The target is a bacterial blue (type 1) copper domain-containing protein.

Target sequence: MSLPMTALAGGGPAVITLTNLLTFEPQVLTVRAGQTVEWRNGSLLVHTVTADPALAANTKDVALPAGAKPFNSGDLKPGAVFRHTFRVPGRYRYFCIPHEGAGMIGNIVVTGPPAKGK

Starting minibinder sequence: QNLSPAQLVFRKRARSAMAWIRREAKKNPDKETLQMYILILEEALSVAERFGDSEMIKEIEDLIKELQ

Predicted structure:
Amino acid sequence: MSLPMTALAGGGPAVITLTNLLTFEPQVLTVRAGQTVEWRNGSLLVHTVTADPALAANTKDVALPAGAKPFNSGDLKPGAVFRHTFRVPGRYRYFCIPHEGAGMIGNIVVTGPPAKGK
Amino acid sequence: QNLSPAQLVFRKRARSAMAWIRREAKKNPDKETLQMYILILEEALSVAERFGDSEMIKEIEDLIKELQ
């Protein structure tokens, strides 16, 4: 059960939870360019947050807008946290490497003009 | 039966996770790992019970029994 969610200005990073049922919650998240998203492994399983076409078993499970670099958290043990700051607007699709075949797929929509910098 | 959208999403996610657990269980995991899978399934069972979803309750209970 996931709904699009826009990160609130002035708060901490927008948060996505990795779950026992092999989901990213929320499955779709909307942020502005320059915003940081934080993935928290709230499950008993090892997960990854991976947006890298070279690592996908199926090309439909990954997407990056032009100019965006691939990313990969590596293994996230229970309780681990991964953060990524999105600077290039567009639609991102990412997956969990061990659970791609079970449909563990998420989406980030990044709005606004490109964020400059670092 | 007329299932709510939320119940349909739950069914799909739970069955996908259960299929994954069945595949992993065939690899003869240790007792601690099997108990971890059972804890995950008990969480799913609680959700199925909140929906009154007797079909999912039976499916989840059967898998828990298979792992024990």
């Amino acid at each position: 059960m996931s709904l699009p969610m826009t990160a609130l200005a002035g708060g901490g990073p927008a948060v996505i939870t990795l779950t026992n049922l092999l989901t990213f919650e929320p499955q779709v998240l909307t942020v502005r360019a320059g915003q940081t998203v934080e993935w928290r492994n709230g499950s008993l399983l090892v997960h990854t947050v991976t947006a890298d076409p070279a690592l996908a078993a199926n090309t439909k499970d990954v997407a990056l807008p032009a100019g965006a670099k691939p990313f990969n958290s590596g293994d996230l043990k229970p309780g681990a946290v991964f953060r990524h700051t999105f600077r290039v607007p567009g639609r991102y699709r990412y997956f969990c490497i061990p659970h791609e075949g079970a449909g563990m797929i998420g989406n980030i929509v990044v709005t606004g003009p490109p964020a400059k910098g670092k | 039966q007329n299932l709510s959208p939320a119940q349909l999403v739950f069914r799909k996610r739970a069955r996908s996770a259960m299929a994954w657990i069945r595949r992993e269980a065939k690899k003869n995991p240790d007792k601690e790992t099997l108990q971890m899978y059972i804890l995950i399934l008990e969480e799913a069972l609680s959700v199925a019970e909140r929906f009154g979803d007797s079909e999912m309750i039976k499916e989840i209970e059967d898998l828990i029994k298979e792992l024990q």

Every structure and binding outcome described here is computed, not measured.

## Variant 1: positions 13 and 17

R13->Q/A17->Q alters the binder's first helix, where R13 rests against target T23 and hydrogen-bonds to Q27, and A17 meets target L21 and L22. The variant ranks far lower than the starting design and has no reliable pose. Glutamine may be too short to replace arginine, or too polar beside the leucines.

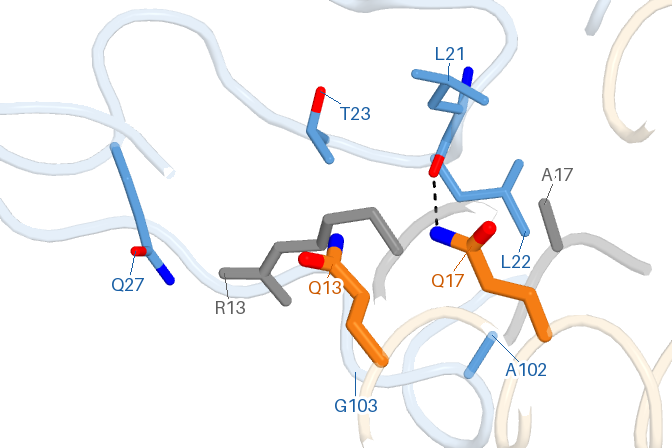
R13->Q/A17->Q near target L21, L22, T23 and Q27, with old side chains gray, new ones orange and target residues blue. Throughout, dashed lines are the polar contacts of just the one model drawn; only those that persist from model to model count as bonds in the text.

## Variant 2: positions 17 and 20

A17->L/W20->T changes the same alanine and a tryptophan lying against target L22, L45 and H99. Predicted to bind better, this becomes the best design so far. L17 contacts target L22, while T20 has no steady partner. The pose shifts: binder R13 hydrogen-bonds to the target's G103 backbone, E43 reaches L21, and S16 loses its bond to the A102 backbone. Moving hydrophobic bulk along the helix may let it seat better.

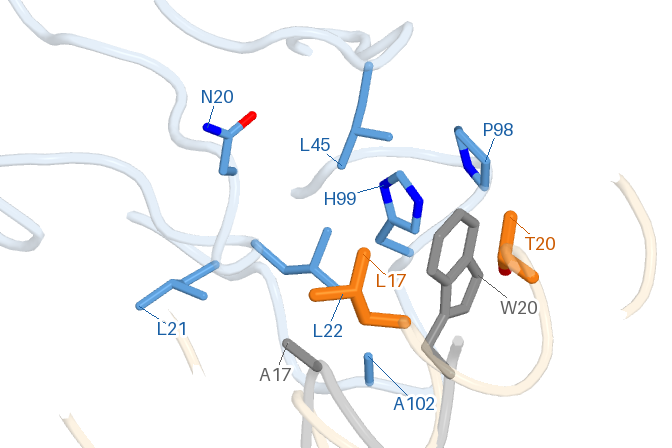
A17->L/W20->T beside target L21, L22, L45 and H99.

## Variant 3: positions 17, 40 and 43

L17->K/I40->V/E43->I spans two helices. L17 touches target L22; on the second helix, I40 contacts target N20, L44 and L45, and E43 contacts L21. The ranking falls sharply, and the binder cannot be placed with confidence. Burying a charge against leucine could be costly, though the other mutations may also contribute.

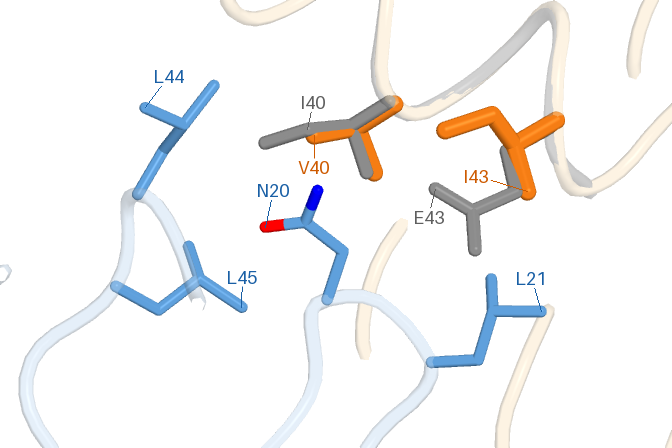
I40->V/E43->I, overlaid on the earlier pose, with target N20, L21, L44 and L45.

## Variant 4: positions 40 and 43

I40->A/E43->L replaces the isoleucine at target N20, L44 and L45 and the glutamate beside L21. Predicted binding is much worse, with no dependable pose. Alanine probably leaves a hydrophobic gap, and leucine cannot make glutamate's polar interactions.

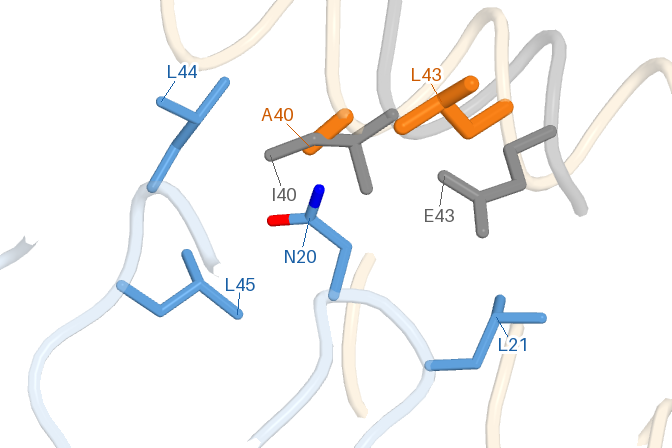
I40->A/E43->L near target N20, L21, L44 and L45.

## Variant 5: positions 16 and 40

S16->A/I40->T changes the serine against target A102 and, again, the isoleucine at N20, L44 and L45. This variant ranks much lower, and its placement is uncertain. Smaller, polar threonine plausibly covers the leucines poorly, although its effect cannot be separated from the alanine's.

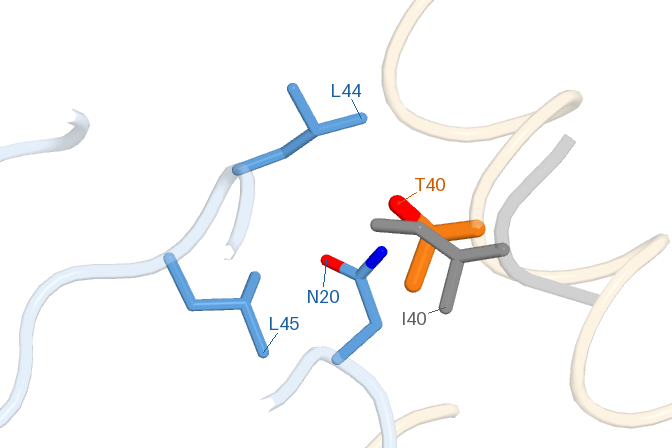
I40->T facing target N20, L44 and L45.

## Variant 6: positions 12, 13 and 43

In K12->E/R13->W/E43->L, the original lysine touches target A102 and the glutamate touches L21. The arginine contacts target T23 and A102 and hydrogen-bonds to the L22 and G103 backbones. The variant is predicted to bind far worse, and no convincing complex emerges. Rigid tryptophan is unlikely to reproduce arginine's backbone bonds, one of several possible causes.

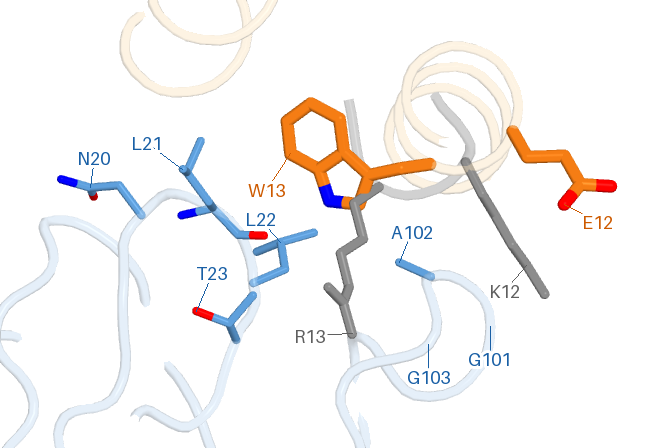
K12->E/R13->W near target L22, T23, A102 and G103.

## Variant 7: positions 13 and 16

R13->E/S16->P replaces the arginine bonded to target L22 and G103 and the serine beside A102. It ranks far lower, without a trustworthy pose. Glutamate cannot donate hydrogen bonds to backbone carbonyls, and proline may distort the helix.

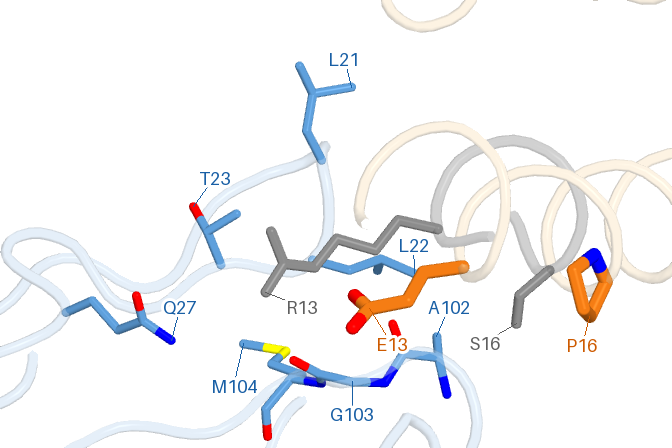
R13->E/S16->P, overlaid on the earlier pose, with target L22, T23, A102 and G103.

## Variant 8: positions 17 and 47

L17->A/V47->I shrinks the side chain on target L22 and enlarges a second-helix valine that only grazes L21. Predicted binding drops steeply, and the pose is unresolved. Alanine served in the starting design, but alongside W20; without either large side chain, target L22 may be poorly covered. Crowding by I47 is also possible.

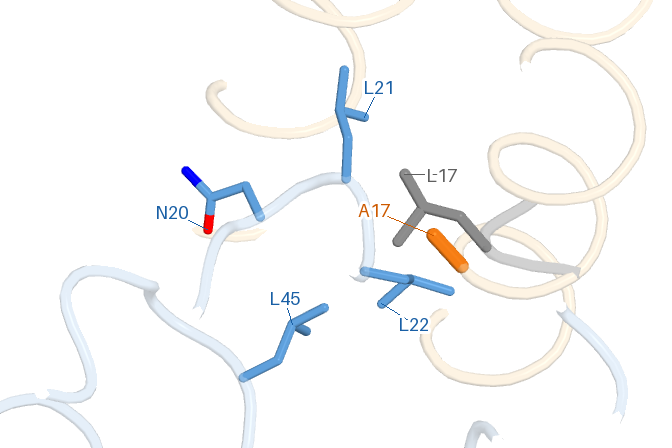
L17->A near target N20, L21, L22 and L45.

## Variant 9: positions 12, 17 and 43

K12->V/L17->I/E43->K alters residues touching target A102, L22 and L21, respectively. The result ranks far below the best design so far and lacks a credible pose. Isoleucine's branching near the backbone may fit poorly, but the shorter side chain at 12 or the charge reversal at 43 could equally be responsible.

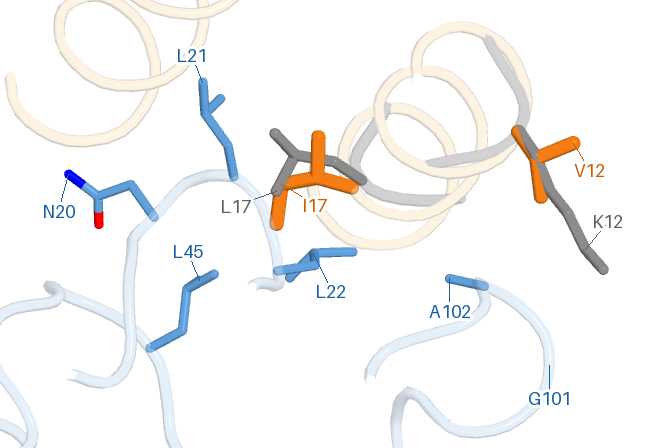
K12->V/L17->I, overlaid on the earlier pose, with target L21, L22 and A102.

## Variant 10: positions 12, 33 and 36

K12->R/T33->S/M36->E changes the lysine at target A102 and two second-helix residues: T33, which has no steady target contact, and M36, which touches L44. The variant ranks higher, and all three mutations are carried forward. R12 keeps the contact with target A102 and adds a hydrogen bond to its backbone, E36 still meets L44, and S33 remains unengaged. The added bond is a plausible, though not isolated, source of the gain.

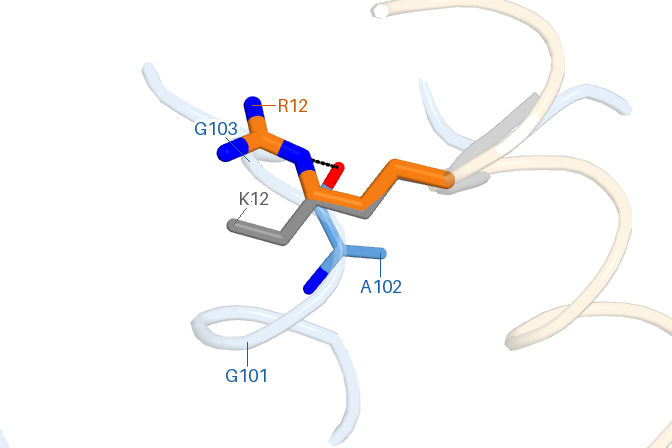
K12->R beside target G101, A102 and G103.

## Variant 11: positions 16 and 31

S16->G/K31->A removes the side chain against target A102 and shortens a second-helix lysine with no lasting target contact. Predicted binding improves, making this the best design so far. G16 only brushes target L22 and A102, and A31 stays unengaged. Binder R13 gives up target A102 and the G103 bond while gaining side-chain contact with L21 and L22. Glycine may allow a closer approach, though A31 could also contribute.

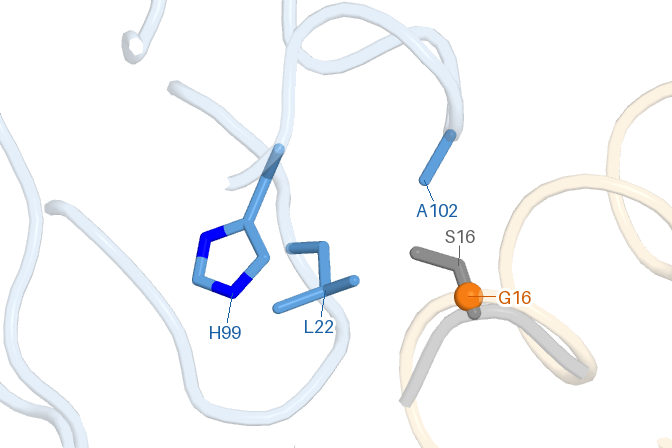
S16->G near target L22, H99 and A102.

## Variant 12: positions 20 and 36

T20->N/E36->Y replaces a threonine that now hydrogen-bonds to target H99 and the glutamate against L44. It ranks much lower. The new asparagine merely skims target H99, while tyrosine retains L44. Binder R13 loses target L21 and regains the G103 backbone bond. Losing the histidine bond may matter, as may the altered seating of R13.

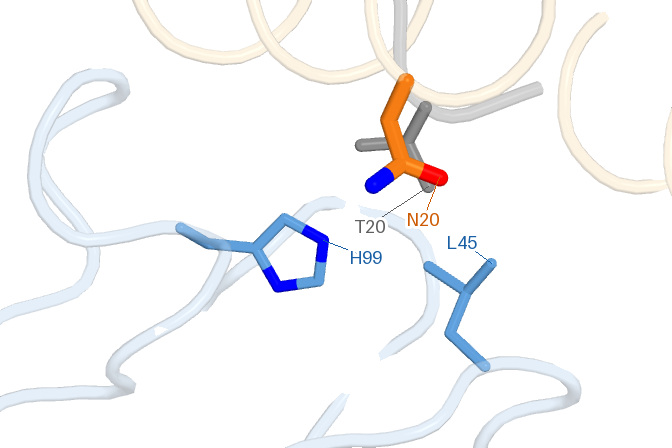
T20->N beside target L45 and H99.

## Variant 13: positions 24 and 39

E24->L/L39->I changes one residue on each of the first two helices, neither in steady contact with the target. The ranking is essentially unchanged, and the mutations are not kept. L24 lightly touches target L45, and I39 rests against L44. These contacts may be too peripheral to matter.

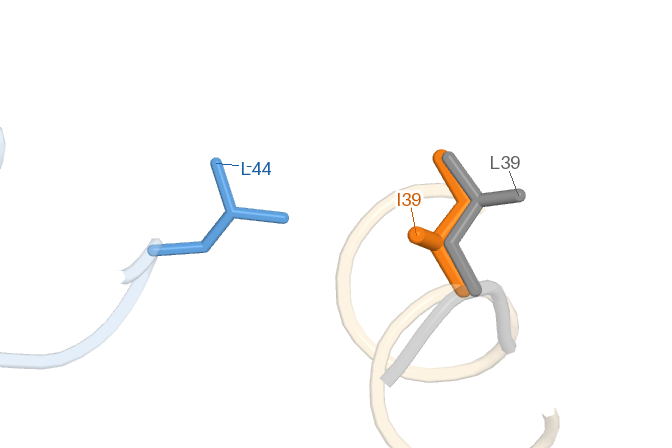
L39->I next to target L44.

## Variant 14: positions 17, 20 and 36

L17->F/T20->Q/E36->D replaces residues that meet target L22, H99 and L44, respectively. This variant is predicted to bind far worse. Yet F17 contacts target L21 and L22, Q20 preserves the H99 bond, D36 keeps L44, and binder L39 also reaches L44. The contacts offer little explanation, although R13 again trades target L21 for the G103 backbone, as in variant 12.

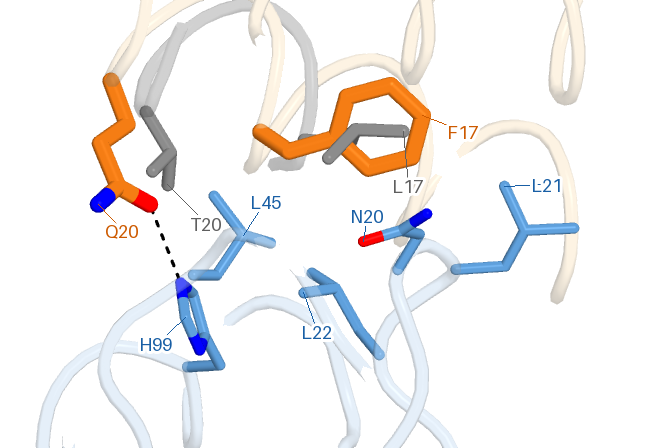
L17->F/T20->Q near target L21, L22, L45 and H99.

## Variant 15: positions 12 and 43

R12->E/E43->N changes two polar contacts. R12 now touches target A102 and hydrogen-bonds to the G101 backbone, close to the like-charged K60; E43 contacts target N20 and L21 and hydrogen-bonds to N20. The variant ranks far lower and yields no reliable pose. Any relief of repulsion from target K60 seems outweighed by losing arginine's backbone bond, shortening residue 43, or both.

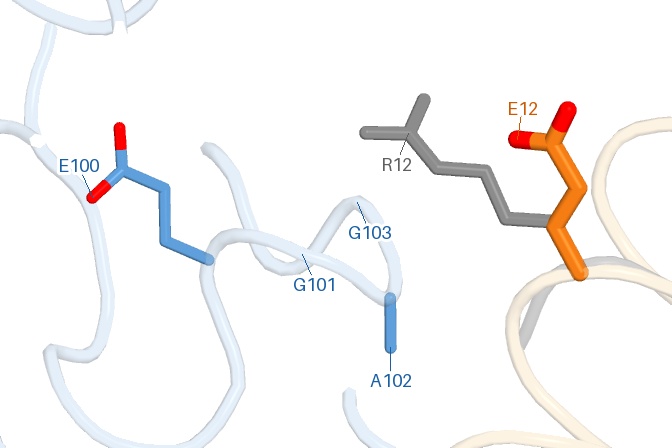
R12->E, overlaid on the earlier pose, with target E100, G101, A102 and G103.

## Variant 16: positions 38, 39 and 65

I38->R/L39->I/K65->R alters two second-helix residues and one on the third helix, none with a steady target partner. Predicted binding stays about the same, and the mutations are not carried forward. I39 grazes target L44 and neither arginine engages the target, consistent with changes outside the central interface.

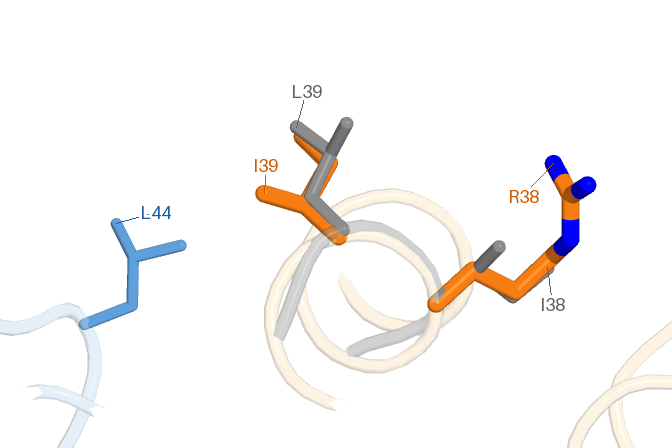
I38->R/L39->I with target L44.

## What the predictions favor

The best design overall is variant 11, carrying K12->R/S16->G/A17->L/W20->T/K31->A/T33->S/M36->E. It ranks far higher than the starting design, and its interface is predicted with confidence.

Final sequence: QNLSPAQLVFRRRARGLMATIRREAKKNPDAESLQEYILILEEALSVAERFGDSEMIKEIEDLIKELQ

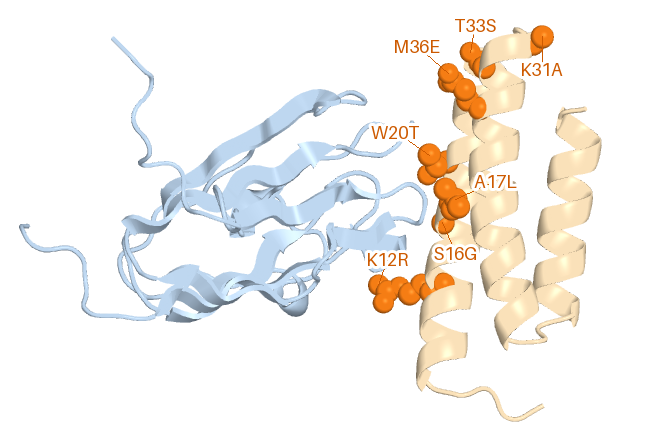
The final complex, with the target pale blue, the binder pale orange and side chains that differ from the start as orange spheres.

The predictions favor aliphatic side chains over the target's leucines: binder L17 against target L22, and I40 against L44, L45 and N20. Around these, they favor long polar residues that both pack and hydrogen-bond. Binder R12 engages target G101 and A102, R13 lies along target L21, L22 and T23 while bonding to the L22 backbone, and E43 meets target N20 and L21. Small residues suit binder positions 16 and 20, with glycine near target A102 and threonine bonding to H99. Binder E36 rests against target L44.

The changes to avoid are acidic residues at binder position 12, replacing R13 or E43, shrinking I40, and departing from the L17/T20 pair. Each appears only in much lower-ranked variants, though always with other mutations, so individual blame remains uncertain. Extra contacts from positions 24 and 39 bring no predicted benefit.